The site studied here on the bacterial protein VacJ posed a problem of mixed chemistry. Tryptophans, prolines and alanines offered nonpolar surface, but they lay among acidic and basic side chains, which are costly to bury without a partner. A binder had to cover the first kind of surface while accommodating the second.

Target sequence: MLNRAVLIVRFKQPFVEWVNAADPAPAHTITVADLNDDSSAFLLEVEDESDLDGWLALNGNTLFEEILNDWYTDPGLWPPDRSLAMFRDWCSFELHTVVIDTGSSVLEDDEDEGTL

Starting antibody Fv: VH: EVQLQESGPSLVKPSQTLSLTCSVTGDFDSDIRISWIRKFPGNKLEYMGYIYSPGDFNYHPSLKSRISITRDTSKNQHYLQLSSVTTEDTATYYCANYPGDYWGEGTLVTVSA VL: DIVLTQSPATLSVTPGDSVSLSCRASQSVNFFLHWYQQKSHESPRLLIKYAKILHSGIPSRFSGSGSGTDFTLSINSVETEDFGMYFCQQIYSSTLTFGGGTKLEIK

Modelled complex:
Amino acid sequence: MLNRAVLIVRFKQPFVEWVNAADPAPAHTITVADLNDDSSAFLLEVEDESDLDGWLALNGNTLFEEILNDWYTDPGLWPPDRSLAMFRDWCSFELHTVVIDTGSSVLEDDEDEGTL
Amino acid sequence: EVQLQESGPSLVKPSQTLSLTCSVTGDFDSDIRISWIRKFPGNKLEYMGYIYSPGDFNYHPSLKSRISITRDTSKNQHYLQLSSVTTEDTATYYCANYPGDYWGEGTLVTVSA
Amino acid sequence: DIVLTQSPATLSVTPGDSVSLSCRASQSVNFFLHWYQQKSHESPRLLIKYAKILHSGIPSRFSGSGSGTDFTLSINSVETEDFGMYFCQQIYSSTLTFGGGTKLEIK
Repeated sequence: MLNRAVLIVRFKQPFVEWVNAADPAPAHTITVADLNDDSSAFLLEVEDESDLDGWLALNGNTLFEEILNDWYTDPGLWPPDRSLAMFRDWCSFELHTVVIDTGSSVLEDDEDEGTL
Repeated sequence: EVQLQESGPSLVKPSQTLSLTCSVTGDFDSDIRISWIRKFPGNKLEYMGYIYSPGDFNYHPSLKSRISITRDTSKNQHYLQLSSVTTEDTATYYCANYPGDYWGEGTLVTVSA
Repeated sequence: DIVLTQSPATLSVTPGDSVSLSCRASQSVNFFLHWYQQKSHESPRLLIKYAKILHSGIPSRFSGSGSGTDFTLSINSVETEDFGMYFCQQIYSSTLTFGGGTKLEIK
């Protein structure tokens, strides 16, 4: 069992509408189902669900910006208000505190794979 | 699929505290932002504020000294308190969700001696 | 605060006319602008999101355009049910603001 929790971030309709609104040359309309087909998971150093609000208050802005950057790397397209309230308006959160690594090797970051 | 309804007294005396409740019902998958907005005589709309949690709330700067917004998550109710009211606080008070696709019916509050 | 200036204040038209309503922001709000309709004795009704996205259930005769500081709500062939107030709202700043409104009335 890992000493980490997993935060699953799912997208709400406002996020999807932003993705479509910011597209300068839309070929297809993206739906909520399309975005949530494979939701992002984030490892957090929290012990239980009561810690999540505090973690989001400190880190939510940074996490929200990383998620926006995955869609559009131009910050001029991002909402200028990237507060926790906006993050809650656009996304929902699911915290899982029991996380089991079934692998036998050490977890590694893909970007550090140069010598593997 | 979300329904909002404001309730509270329709007449408040100057210097008293205006207290309103927004009841939220319906089918929603996750927590939603409920905001308070008021419409003055003459059709001016003013965004008042919201609360998600004790650490995640915001009030319009002009109201910050007089406003308190709270919620009871077990009842799905949001509460507006506006202290030291004057006749300039006479307005129709609404609650609405983000992004603004669901609004309550509004309640007219008259501040008069 | 970001000031939204709507013009004209009142627009008198005959059903069947096509009209355009203007909203100008005191600073750029990018595409973060919504349009609402409010008829007498009713709550505001969301029409257009992010300057150009038609809200679910809104007739296709409504459309929105613009970005930055200059926005337009267009109604193609006004119907009698369309008379009422129209407001723009910016969602760019954490201090949300509304325009002063345009009254669409029968000529």

Binder residues are marked HC (heavy chain) or LC (light chain), and numbering is sequential along each chain. All structures and changes in binding described here were computed, and none was measured. Each variant was built on the best design so far, called the reference, and compared with it.

## Variant 1: HC R33M and LC V29T

HC R33, in CDR-H1, packed against target D89 and formed a salt bridge with it, while LC V29, in CDR-L1, had no steady contact. With both replacements, the complex was predicted to be far less stable. No reliable pose emerged. Losing the salt bridge may have mattered in this background, but the two changes could not be separated.

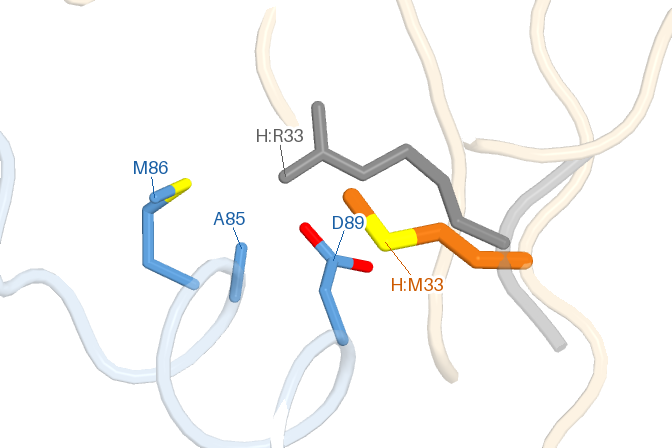
HC R33M laid onto the reference pose near target A85, M86 and D89, with the old side chain gray, the new one orange and target residues blue. Each close-up shows one of several predicted models, with close polar atoms joined by dashes; the text follows the consensus of the predictions, so the two can differ.

## Variant 2: HC Y52F

HC Y52, in CDR-H2, lay against target A85, R88 and D89 and hydrogen-bonded to D89. The mutation to phenylalanine compromised predicted affinity. The new ring kept only the R88 contact, suggesting that the hydroxyl had helped hold it beside the acid.

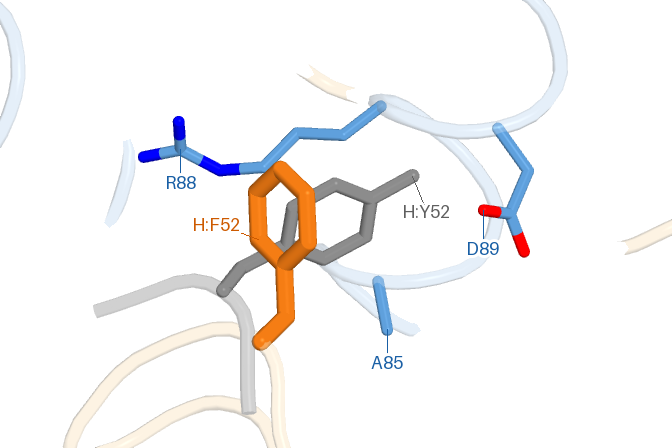
HC Y52F with target A85, R88 and D89.

## Variant 3: LC V29T and LC Y92S

LC V29 had no steady partner, and LC Y92, in CDR-L3, rested on target P80. There was reason to expect that these replacements made binding stronger, and the variant became the reference.

LC T29 grazed P80, while LC S92 kept the P80 contact and added a backbone-to-backbone hydrogen bond with target D81. LC N30 and LC F31 gained contacts along target L77 to P80, although some HC packing on target A85 and W90 was lost. The smaller serine may have let the target loop approach more closely, but neither replacement was tested alone.

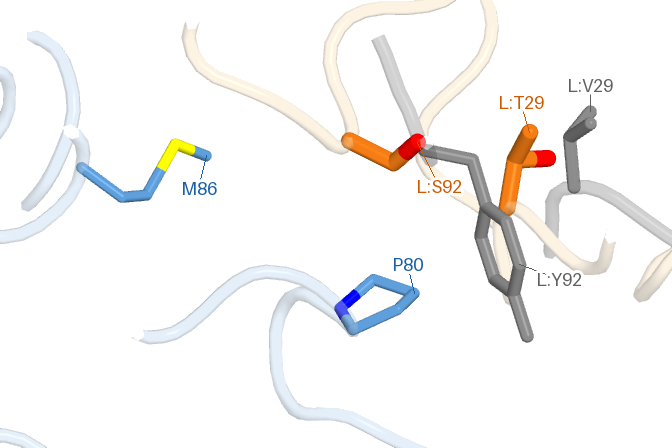
LC Y92S and LC V29T with target P80 and M86.

## Variant 4: HC Y98F and LC S93Q

HC Y98, in CDR-H3, packed on target P14, and LC S93 on target D81. Per the model, binding after these replacements moved sharply downward. With no trustworthy pose, it remained unclear whether the missing hydroxyl or the longer glutamine was responsible.

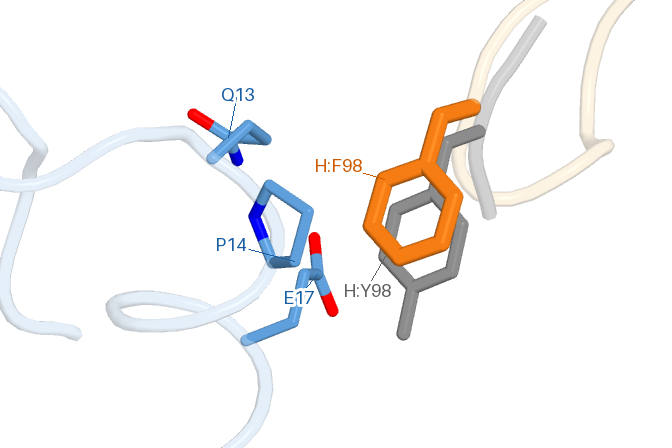
HC Y98F laid onto the reference pose near target Q13, P14 and E17.

## Variant 5: HC R33M and HC Y52M

In this reference, HC R33 only brushed target D89, and HC Y52 lay against target K12. The two methionines were flagged for a possible large loss of affinity. The model could not place the binder confidently. A flexible methionine might support the lysine's hydrocarbon stem less well than a flat ring, though this pair could not establish that.

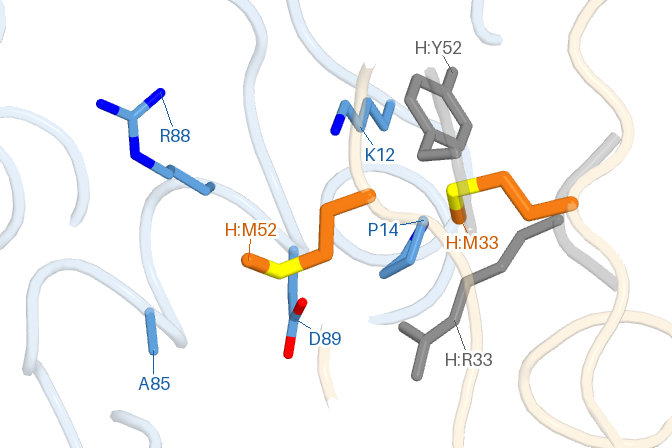
HC Y52M and HC R33M laid onto the reference pose near target K12, P14, A85, R88 and D89.

## Variant 6: HC Y52M and LC S93Q

HC Y52 packed on target K12, and LC S93 on target D81. Once the binder acquired both replacements, the modelled complex was much less stable. Again there was no dependable pose. Each change had now appeared in two unfavorable pairs, which cast suspicion on both without isolating either.

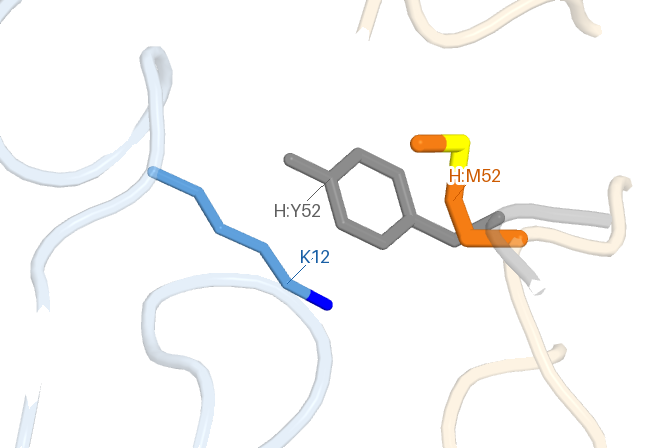
HC Y52M laid onto the reference pose near target K12.

## Variant 7: HC N58K and LC F31Y

HC N58, in CDR-H2, had no steady contact, whereas LC F31 covered target W18, A21, A22 and L77. The double mutation severely compromised predicted affinity.

HC K58 found no partner. LC Y31 kept most of the packing and hydrogen-bonded to W18 and the L77 backbone, while LC N30 left target P80. The contacts did not explain so large a loss, although new hydrogen bonds need not repay the cost of stripping water from a hydroxyl.

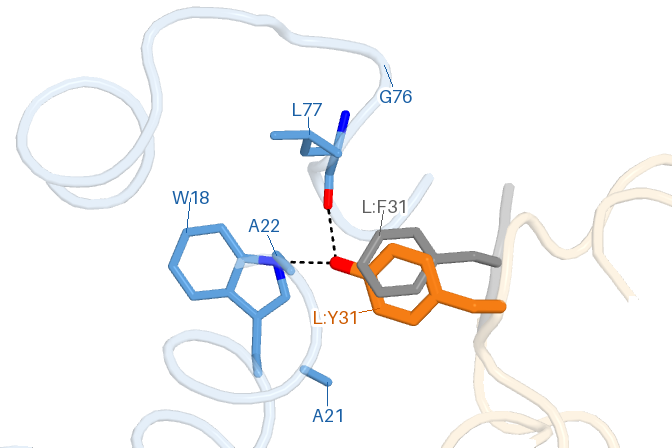
LC F31Y with target W18, A21, A22, G76 and L77.

## Variant 8: HC P99S

HC P99, in CDR-H3, lightly touched target E17. There was reason to expect that serine here made binding weaker.

The pose shifted, leaving HC S99 just touching target D89. HC R33 gained a salt bridge with target D81, but HC Y98 left target P14 and LC N30 lost target W78 and P80. Proline restricts the backbone, so it probably mattered more for loop shape than for direct contact.

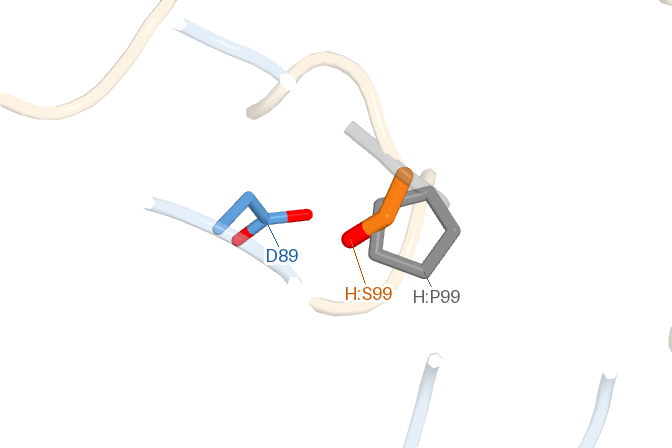
HC P99S near target D89, with the old binder laid onto the new pose.

## Variant 9: LC S94R

LC S94, in CDR-L3, made a backbone hydrogen bond to target D81 and packed on target A85. Per the model, binding after the change to arginine fell steeply.

LC R94 formed a salt bridge with D81, but the backbone bonds from LC positions 92 and 94 disappeared, as did the LC N30 contacts with target W78 and P80. One charge pair apparently could not make up for a disturbed fit along the loop.

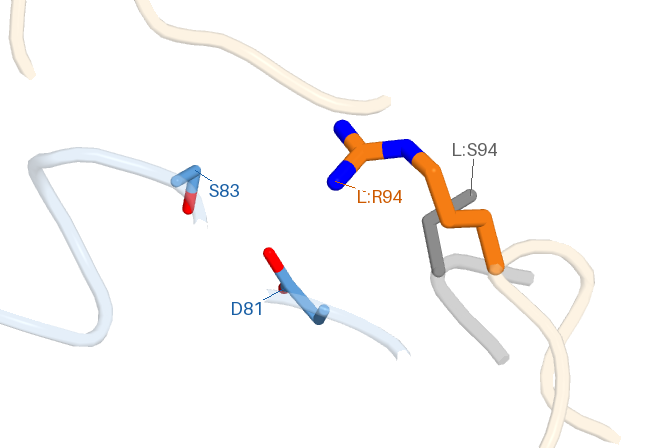
LC S94R near target D81 and S83, with the old binder laid onto the new pose.

## Variant 10: HC N58H and LC S94T

HC N58 had no steady partner, while LC S94 engaged target D81 and A85. This pair drew a flag for a possible large drop in affinity.

Neither new residue made steady contact, and both LC N30 and LC S93 lost their hold on the target loop. The resemblance to variant 9 suggested that even one added methyl group fitted poorly at LC 94, though the histidine may have contributed.

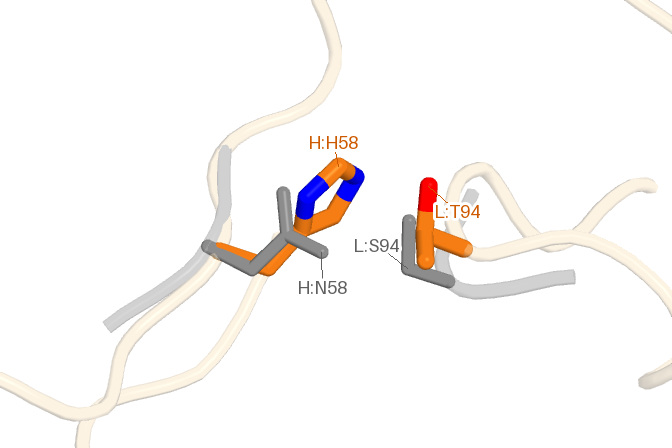
LC S94T and HC N58H, with the old binder laid onto the new pose and no target residue close enough to draw.

## Variant 11: HC R33M

HC R33 still made only glancing contact with target D89. With methionine as the sole replacement, the complex was predicted to be far more stable, and this variant became the reference.

HC M33 packed on target K12 and P14. Hydrogen bonds appeared from HC Y50 to K12 and from HC N58 to D89, and HC Y98 reached target Q13, although LC F31 left target A21 and LC S92 lost its backbone bond. A neutral side chain probably suited the lysine stem and proline ring better than a poorly paired positive charge.

Background mattered: variant 1 differed from this design only in having tyrosine at LC 92, and variant 5 only in HC Y52M, which implicated both residues.

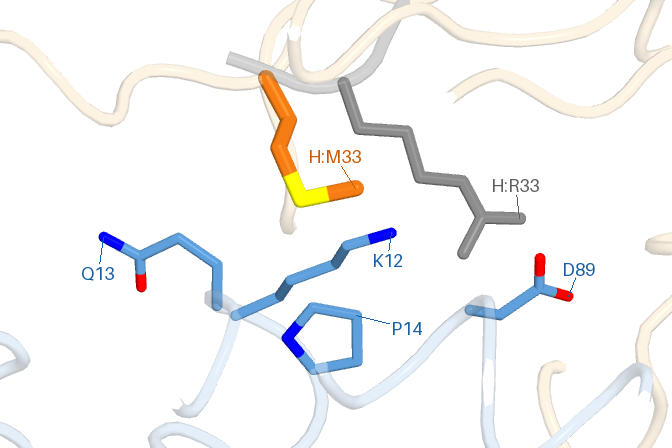
HC R33M with target K12, Q13, P14 and D89.

## Variant 12: LC I53V

LC I53, in CDR-L2, packed on target A21. The mutation to valine left predicted affinity about the same, and the reference was kept. LC V53 scarcely reached A21, while LC Y50 gained packing on target W18. The deleted carbon apparently contributed little.

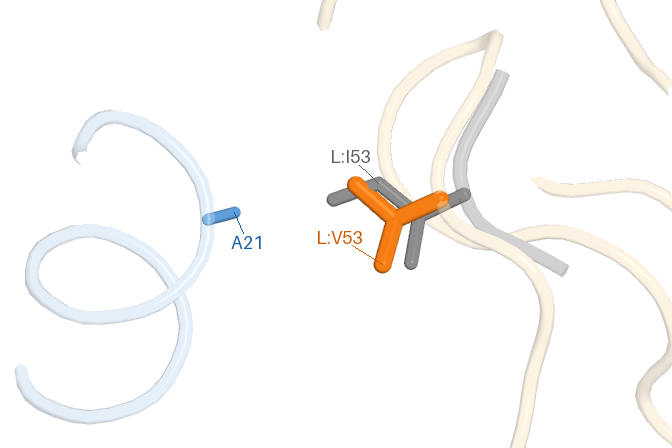
LC I53V with target A21.

## Variant 13: LC F31I

LC F31 now rested on target L77. There was reason to expect that isoleucine here weakened binding. LC I31 still touched L77, joined by LC F32, but the distant hydrogen bond between HC Y50 and target K12 vanished. Local contacts offered no clear explanation; a branched side chain may have seated the binder differently from a flat ring.

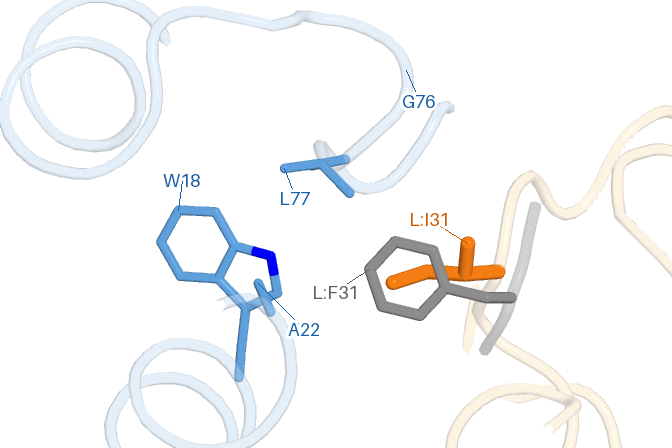
LC F31I with target W18, A22, G76 and L77.

## Variant 14: HC N58H and LC S92Y

HC N58 hydrogen-bonded to target D89, and LC S92 packed on target P80. Per the model, binding after these replacements moved far downward. No credible pose was found. As in variant 1, HC M33 was paired with a bulky LC Y92, though disruption of the D89 bond could also have mattered.

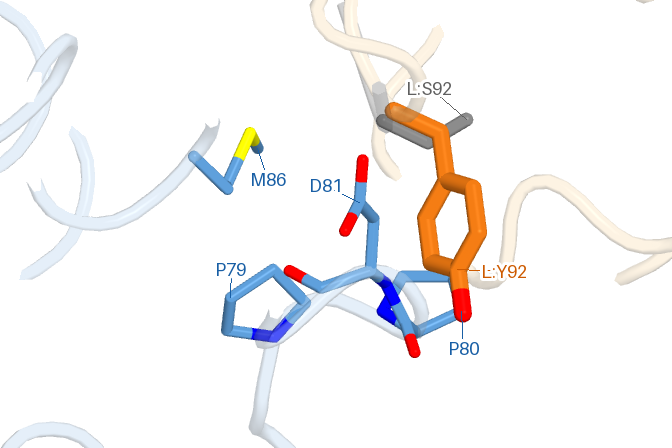
LC S92Y laid onto the reference pose near target P79, P80, D81 and M86.

## Variant 15: HC M33R and LC S94E

HC M33 lay on target K12 and P14, and LC S94 engaged target D81 and A85. The pair was flagged for a possible severe loss of affinity.

The pose shifted. HC R33 regained its salt bridge with target D89, but HC Y50 lost its hydrogen bonds to K12 and D89, and LC E94 sat close to the like-charged D81. Both undoing the methionine packing and adding repulsion plausibly contributed.

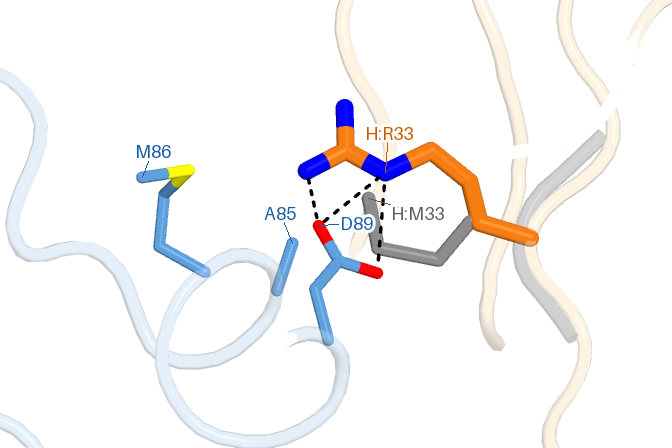
HC M33R near target A85, M86 and D89, with the old binder laid onto the new pose.

## Variant 16: HC D56S and LC Y50F

HC D56, in CDR-H2, formed a salt bridge with target K12, while LC Y50, in CDR-L2, packed on target E17 and A21. With both replacements, the computed complex was much less stable.

HC S56 had no steady contact. LC F50 extended its packing to target W18 and W90, but LC S93 and LC S94 lost their contacts with target D81. The missing salt bridge was a plausible cause, though it was not isolated.

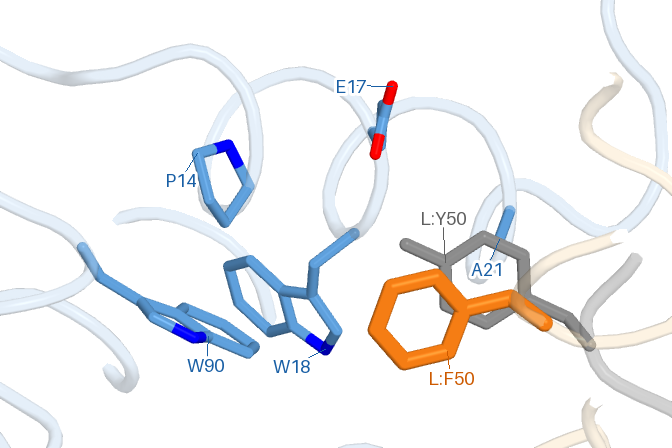
LC Y50F with target P14, E17, W18, A21 and W90.

## Variant 17: LC N30Y and LC Y50D

LC N30 hydrogen-bonded to the backbone of target W78 and packed on P80, while LC Y50 covered target E17 and A21. The double mutation greatly compromised predicted affinity. Without a reliable pose, repulsion between the aspartate and E17, or crowding by the new tyrosine, remained conjecture.

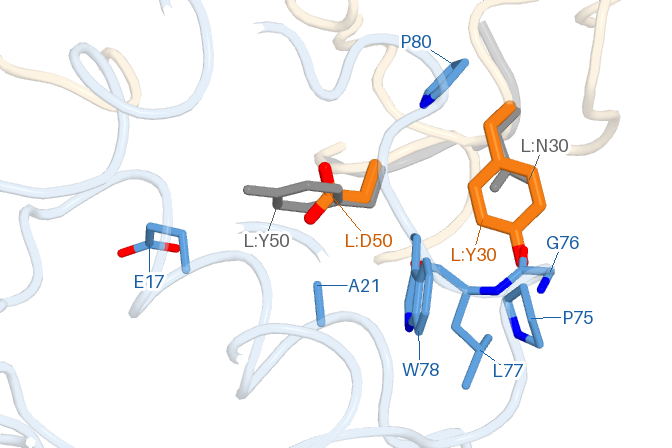
LC Y50D and LC N30Y laid onto the reference pose near target E17, A21, P75, G76, L77, W78 and P80.

## Variant 18: LC N30S

LC N30 bonded to the target W78 backbone and touched P80. There was reason to expect that serine made binding neither stronger nor weaker, so the reference stayed. LC S30 kept the P80 packing without the hydrogen bond, which therefore seemed dispensable.

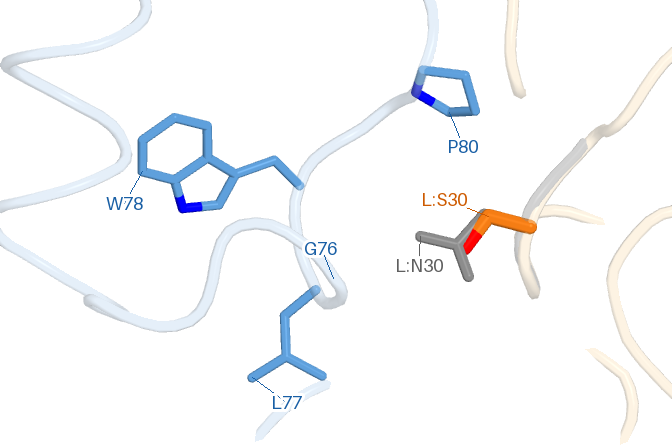
LC N30S with target G76, L77, W78 and P80.

## The final design

The best design was variant 11, carrying HC R33M, LC V29T and LC Y92S. It was predicted to bind far better than the start, with a confidently modelled interface.

Final sequence: VH: EVQLQESGPSLVKPSQTLSLTCSVTGDFDSDIMISWIRKFPGNKLEYMGYIYSPGDFNYHPSLKSRISITRDTSKNQHYLQLSSVTTEDTATYYCANYPGDYWGEGTLVTVSA VL: DIVLTQSPATLSVTPGDSVSLSCRASQSTNFFLHWYQQKSHESPRLLIKYAKILHSGIPSRFSGSGSGTDFTLSINSVETEDFGMYFCQQISSSTLTFGGGTKLEIK

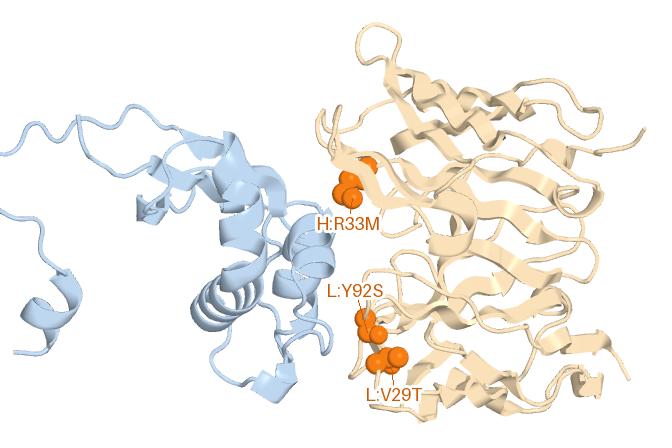
The whole final complex, with the target pale blue, the binder pale orange and side chains that differ from the start as orange spheres.

On the heavy chain, the predictions favored neutral packing against target K12 and P14, supplied by HC M33, with aromatic support from HC Y52 and HC Y98 and proline at HC 99. The target's charges were met by neighbors: HC D56 paired with K12, HC Y50 hydrogen-bonded to K12 and D89, and HC N58 to D89.

On the light chain, they favored small serines at LC 92 to 94 against target P80, D81 and A85, and phenylalanine at LC 31 against L77. LC F32, never varied, covered target W18, W78, P79, P80 and W90, while LC K49 and LC Y50 met target E17. LC 30 tolerated serine, and LC 53 valine.

The predictions argued against bulk or charge in that serine stretch, against losing the HC 52 tyrosine or the HC 99 proline, and against adding a salt bridge at the expense of surrounding fit. Warnings drawn only from paired replacements were less certain.